Mutating a nanobody against an Algoriphagus HEAT repeat protein

The starting design was a 121-residue nanobody modelled against a largely helical surface of a HEAT repeat domain-containing protein from Algoriphagus. All structures and binding outcomes here were computed, not measured in a laboratory.

Target: MAKSNSNTAAQDFDAQELLAFLRQDELDYPAGAKKFGKTSLPFLAELVQGSNENLSIKAAYLVGYIDDEAGNDILQMAAEKGSAPVRIAAAFGAQKRSAKAAESILSKSLDDTDPSVIKFALRSASAMKLEKTFRTKIDKLSKTFHNDEIKADALNVIKKMK

Starting nanobody: QVQLVESGGGLVQAGDSLRLSCAASGLTSDDAVYGWFRQAPGREREFVASINSDFGAIYGTDSVKGRFAISRDNAKNTMYLQMNSLKPEDTAVYYCAAEEGDTYPFEYPYWGQGTQVTVSS

The predicted pose of the binder on its target:
Amino acid sequence: MAKSNSNTAAQDFDAQELLAFLRQDELDYPAGAKKFGKTSLPFLAELVQGSNENLSIKAAYLVGYIDDEAGNDILQMAAEKGSAPVRIAAAFGAQKRSAKAAESILSKSLDDTDPSVIKFALRSASAMKLEKTFRTKIDKLSKTFHNDEIKADALNVIKKMK
Amino acid sequence: QVQLVESGGGLVQAGDSLRLSCAASGLTSDDAVYGWFRQAPGREREFVASINSDFGAIYGTDSVKGRFAISRDNAKNTMYLQMNSLKPEDTAVYYCAAEEGDTYPFEYPYWGQGTQVTVSS
Repeated sequence: MAKSNSNTAAQDFDAQELLAFLRQDELDYPAGAKKFGKTSLPFLAELVQGSNENLSIKAAYLVGYIDDEAGNDILQMAAEKGSAPVRIAAAFGAQKRSAKAAESILSKSLDDTDPSVIKFALRSASAMKLEKTFRTKIDKLSKTFHNDEIKADALNVIKKMK
Repeated sequence: QVQLVESGGGLVQAGDSLRLSCAASGLTSDDAVYGWFRQAPGREREFVASINSDFGAIYGTDSVKGRFAISRDNAKNTMYLQMNSLKPEDTAVYYCAAEEGDTYPFEYPYWGQGTQVTVSS
């Protein structure tokens, strides 16, 4: 096994099997994260940056469940540089990270220009109980964002901070 | 049972428009998310657009932004994809998909049979 590919535990995950997992219509991400583990993160990072958006989105979700600091960097990059659906997946995946990592990721997502990204970022911030951490950003959204539904959502979050 | 039926595909020339329809039945949630996907021969299935009453429309790659518009008629339980300025690279089988709002965004347990869109140069 190891000698045939000349690499370490990185050769213990099967890339074909990982791709087959990602091609499913409904994925068990916790099970996938356990099966493929942190050694799959370099491959998943390539998929997140790749041209196949469906694979990029699902790869970002899977990264969310892998307990390794490299996953935080991948989600941060996805939130910053991905297409809108990939940026949404990063905002959603932030819910599976530590509060500190989620804060870093969602800080980018709350500054997004796409209303859909911001909507999921607000949901994730609420799920992670980070509303007070982001009070200044959320207050600005409620008053100045161009999309009325986002302004209303942000205002509702502010009202619930008590 | 949830059923999704696509229609509106066909053969057109570059620059033409098409409107795809997806008639849905059997969905129980008002928060359903509908999506359009496409798959060209030998390529991976890719996300095109989605719509939901809470977050509105989300579009995939920049190549479809501004040319395609997703909409929904809740009274008829029908979703539409208006495709303008079609290009040969838009040639694919287009699939309607749906989920009932309690899973990961862009993951869909319910799929239609697909409708072929062919754009000649």

Numbering runs sequentially along each chain, not by an antibody scheme. The binder's CDR3 loop lay across target Y29, Y61, Y65, I88 and F92, while CDR2 reached target P85, F120 and R123. Framework E44 and R45 formed salt bridges with target R23 and D25. Each variant was made from, and compared with, the best design so far, called the template.

The first variant was I58T+Y104I. Binder I58 had rested on target P85, and Y104 against target Y29, Y61, Y65 and F92, hydrogen bonding to Y65. The change seemed to hurt predicted binding, and the template stayed. The variant could not be placed confidently, so neither mutation could be singled out.

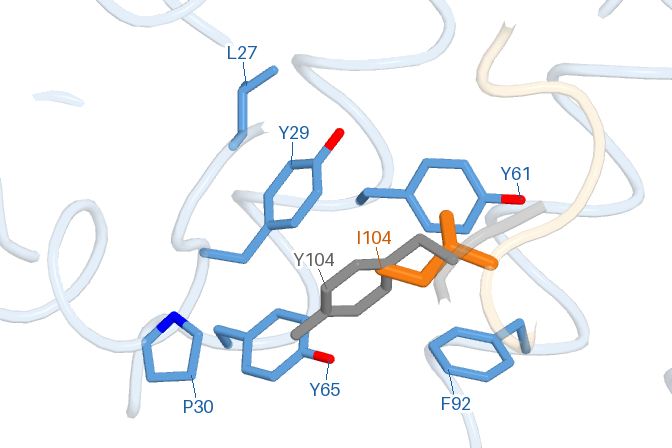
Y104I near target Y29, Y61, Y65 and F92, with the old side chain gray, the new one orange and target residues blue. Here and below, any dashes link polar atoms that lie close in one sampled model; the description keeps to bonds found in a majority of the models.

Y104W+F106N+E107Q altered that tyrosine, the F106 lying on target I57, P85 and I88, and the E107 hydrogen bonded to target Y29. Predicted engagement was greatly reduced, with no reliable pose. Changing three neighbouring contacts together may have unsettled CDR3.

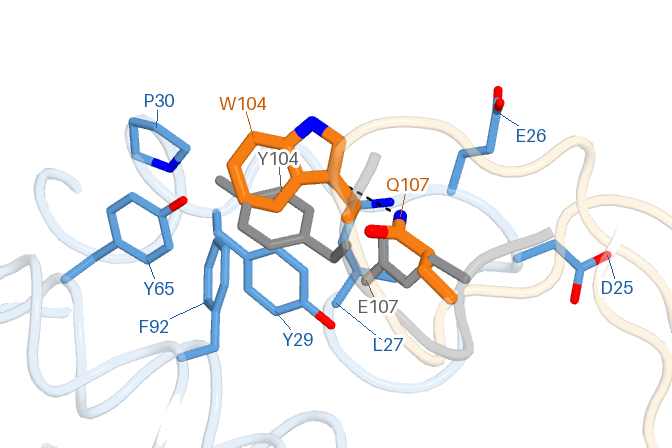
Y104W+E107Q near target Y29, Y65 and F92.

In N52F+F55D, binder N52 had lacked a steady contact, while F55 leaned on target F120. The computed verdict was a gain, and this became the template. F52 now met target F120, and binder Y59 gained target A84 and I88. Relocating the aromatic ring perhaps seated CDR2 better, despite D55 lying near the like-charged target E149.

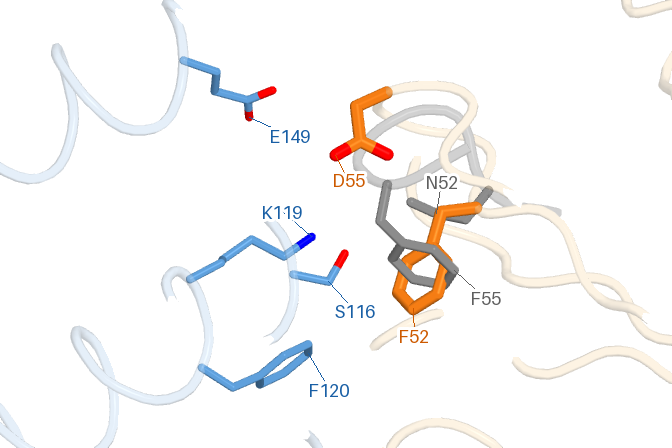
N52F+F55D near target K119, F120 and E149, with the designs superimposed.

D54K+Y59S replaced an aspartate now paired with target K119 and a tyrosine that covered target A84, P85 and I88 and hydrogen bonded to target D114 and S116. Affinity was expected to fall sharply, and the template stood. No dependable pose emerged; facing lysine with lysine, or losing the broad ring, could have been responsible.

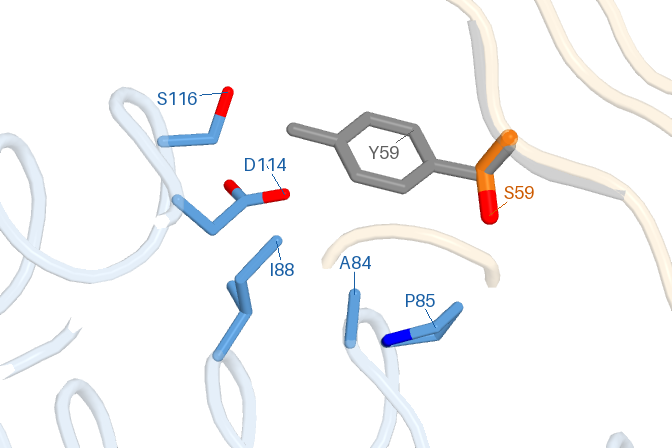
Y59S near target A84, P85, I88, D114 and S116, with the designs superimposed.

F106D changed only the phenylalanine resting on target I57, P85 and I88. The prediction judged it strongly detrimental, leaving the placement uncertain. In this template, a carboxylate probably sat poorly between that nonpolar patch and the binder's acidic E107.

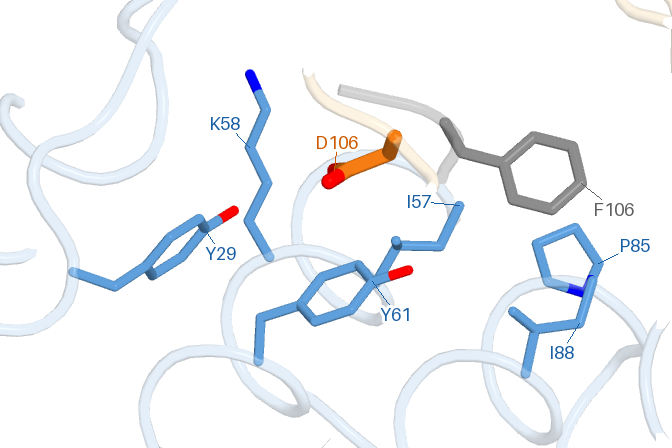
F106D near target I57, P85 and I88.

Next came A57I+Y104I+E107L. Binder A57 had grazed target S116, Y104 lay among the target's aromatic rings, and E107 hydrogen bonded to target Y29 and the L27 backbone. According to the prediction, the variant held the target far less well. No pose was trustworthy, but leucine's side chain could not have kept those hydrogen bonds.

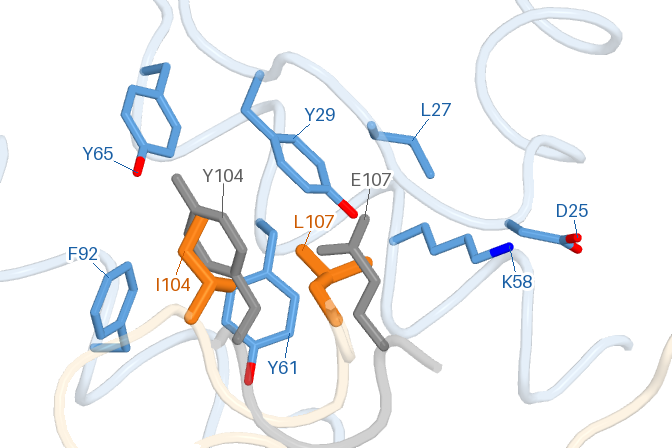
Y104I+E107L near target L27, Y29, Y61 and Y65.

Y104T+F106Y changed the rings facing the target's aromatic cluster and its I57, P85 and I88 patch. The pair seemed to hurt predicted binding badly, and the template remained. The pose was unresolved; threonine may have covered too little, or the new hydroxyl at 106 fitted poorly.

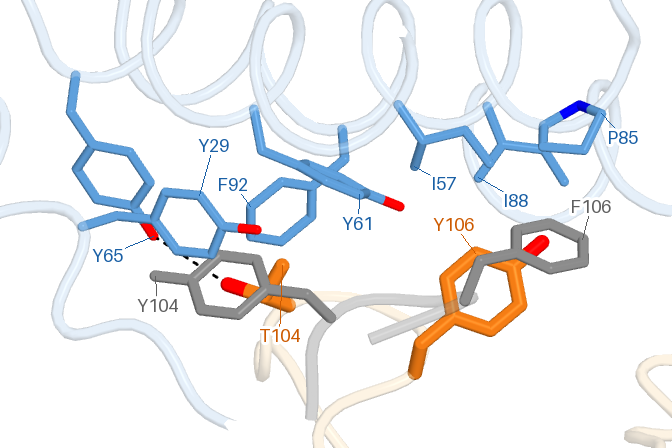
Y104T+F106Y near target Y29, Y61, P85 and I88.

A57I+I58S+T103G involved little existing contact: binder A57 brushed target S116, while I58 and T103 had no steady partners. Modelled engagement improved, making this the template. Binder I57 reached target P115, S116, K119, E149 and I150, G103 skimmed target F92, and S58 stayed free. Filling that space plausibly outweighed losing the bridge from binder D54 to target K119, although no mutation was tested alone.

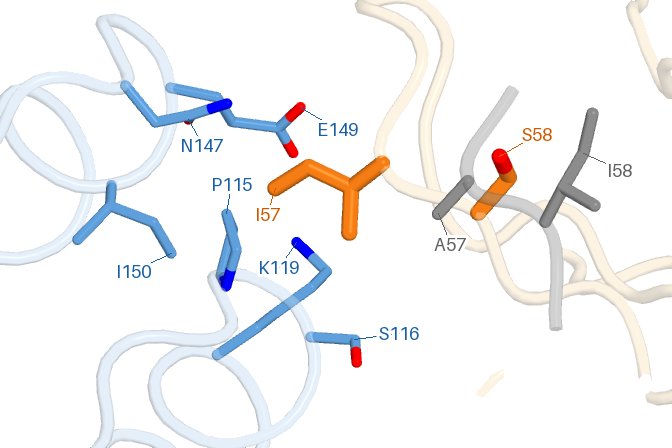
A57I+I58S near target P115, S116, K119, E149 and I150.

S53V+P105L replaced a serine hydrogen bonded to target E149 and a proline nestled against target I88, F92 and F120, its backbone bonded to target Y61. The computed verdict was a heavy loss, without a credible pose. Losing the hydroxyl, or proline's constraint on the loop, could explain it.

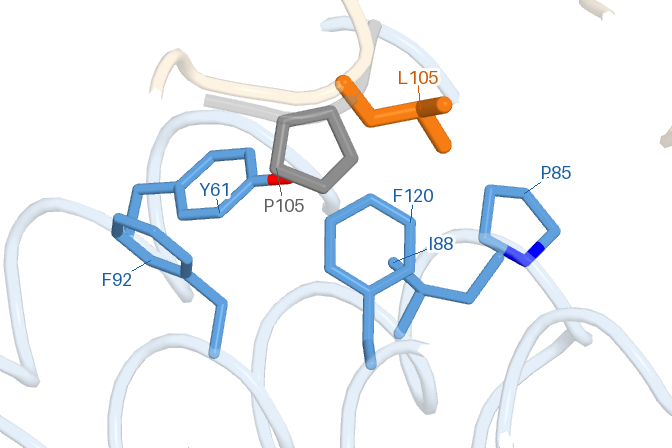
P105L near target Y61, I88, F92 and F120.

D55K+P105F changed the same proline and the aspartate beside target E149. Affinity was predicted to drop steeply, and no convincing complex formed. Lysine might have suited E149, but any benefit may have been masked by a bulky ring in proline's place.

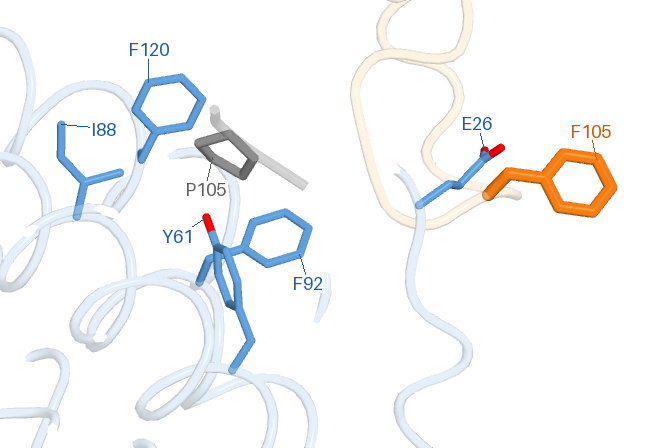
P105F near target Y61, I88, F92 and F120, with the designs superimposed.

I57D+G103V+P105T altered the isoleucine lodged by target P115 and I150, the glycine skimming target F92, and the proline again. The model rated it highly detrimental and settled on no pose. Aspartate near target E149 was one plausible liability, and a reshaped CDR3 another.

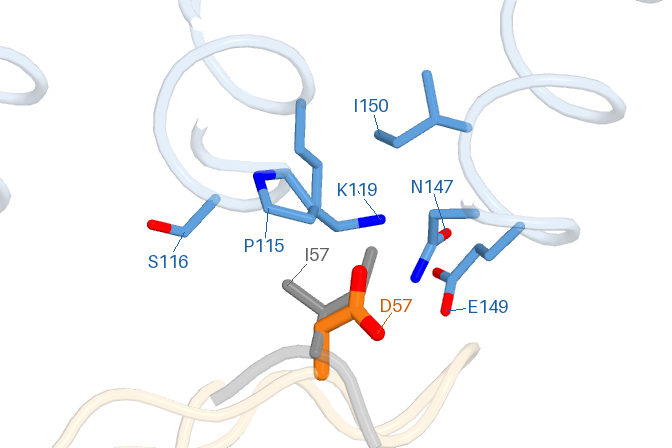
I57D near target P115, K119, E149 and I150, with the designs superimposed.

In Y59F+P105D, binder Y59 had hydrogen bonded to target E53 and touched target A84 and P85, while P105 occupied its nonpolar niche. The predicted hold was much weaker and the placement unclear, so the template stayed. A charge in that niche probably cost something, as might the missing hydroxyl.

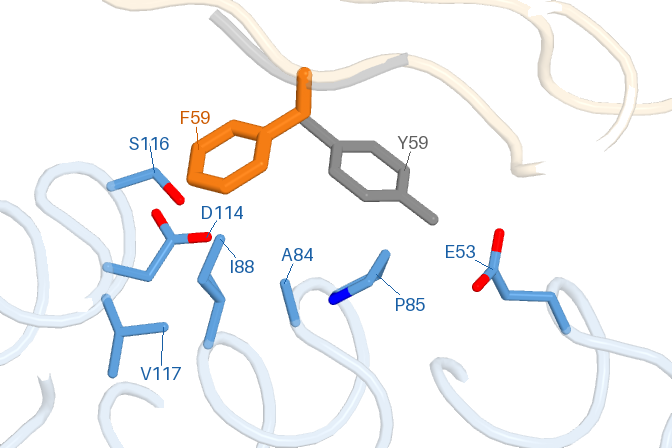
Y59F near target E53, A84 and P85, with the designs superimposed.

Y104L+E107Q replaced the tyrosine bonded to target Y65 and the glutamate that touched target K58 and bonded to target Y29. The change seemed to help predicted binding and was carried forward. L104 retained target Y29, Y61 and F92, while Q107 kept the Y29 hydrogen bond and met target Y61. Leucine apparently supplied enough nonpolar surface, and glutamine preserved bonding without the charge.

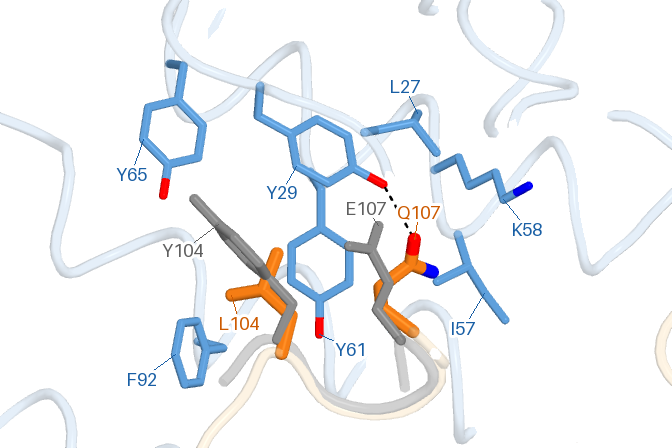
Y104L+E107Q near target Y29, Y61, Y65 and F92.

F106D was then made on this template, where the phenylalanine still lay on target I57, P85 and I88. Predicted engagement improved greatly, and the variant became the template. The pose shifted: D106 hydrogen bonded to target Y29 and lay against target Y61, while binder R45 lost its salt bridge to target D25. The same mutation had fared very poorly before, so intervening changes, perhaps removal of the neighbouring charge at 107, evidently let aspartate find a polar partner.

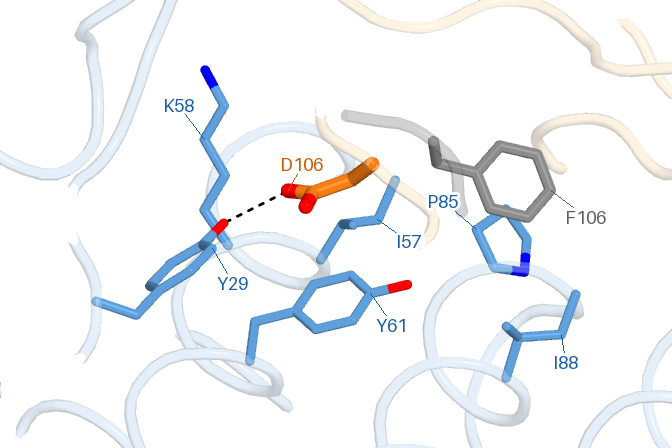
F106D near target Y29, I57, Y61 and P85.

F52L+S58M+Q107L changed the ring against target K119 and F120, a serine grazing target D114 and S116, and the glutamine bonded to the target's L27 backbone. The computed verdict was a large loss, with no reliable pose. A smaller side chain at 52 or the missing hydrogen bond at 107 may have contributed.

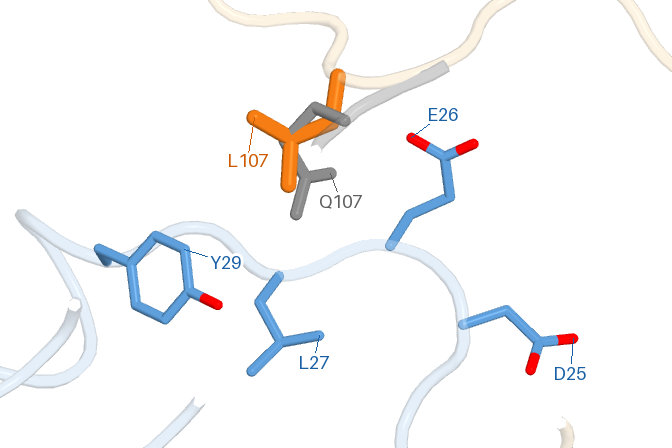
Q107L near target E26, L27 and Y29, with the designs superimposed.

The best design carried N52F+F55D+A57I+I58S+T103G+Y104L+F106D+E107Q. It was predicted to bind far better than the start, with a confidently modelled interface.

Final nanobody: QVQLVESGGGLVQAGDSLRLSCAASGLTSDDAVYGWFRQAPGREREFVASIFSDDGISYGTDSVKGRFAISRDNAKNTMYLQMNSLKPEDTAVYYCAAEEGDGLPDQYPYWGQGTQVTVSS

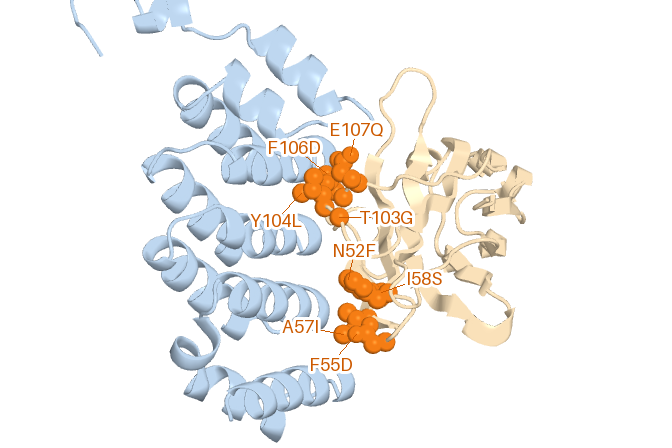
The whole final complex, target pale blue and binder pale orange, with side chains that differ from the start as orange spheres.

The predictions favored nonpolar cover in two regions. In CDR3, binder L104 and P105 covered target Y29, Y61, Y65, F92 and F120. In CDR2, F52 met target K119 and F120, I57 filled the space by target P115 and I150, and Y59 lay on target P85 and I88. Polar partners belonged alongside: binder D106 for target Y29, Q107 for the target's L27 backbone, and D55 for target K119, despite acidic neighbours.

The predictions disfavored every variant that replaced P105 or Y59, put leucine at 107, or put isoleucine, threonine or tryptophan at 104, though each carried other mutations too. Aspartate at 106, the only mutation tested alone, was favored only once the rest of the binder had changed.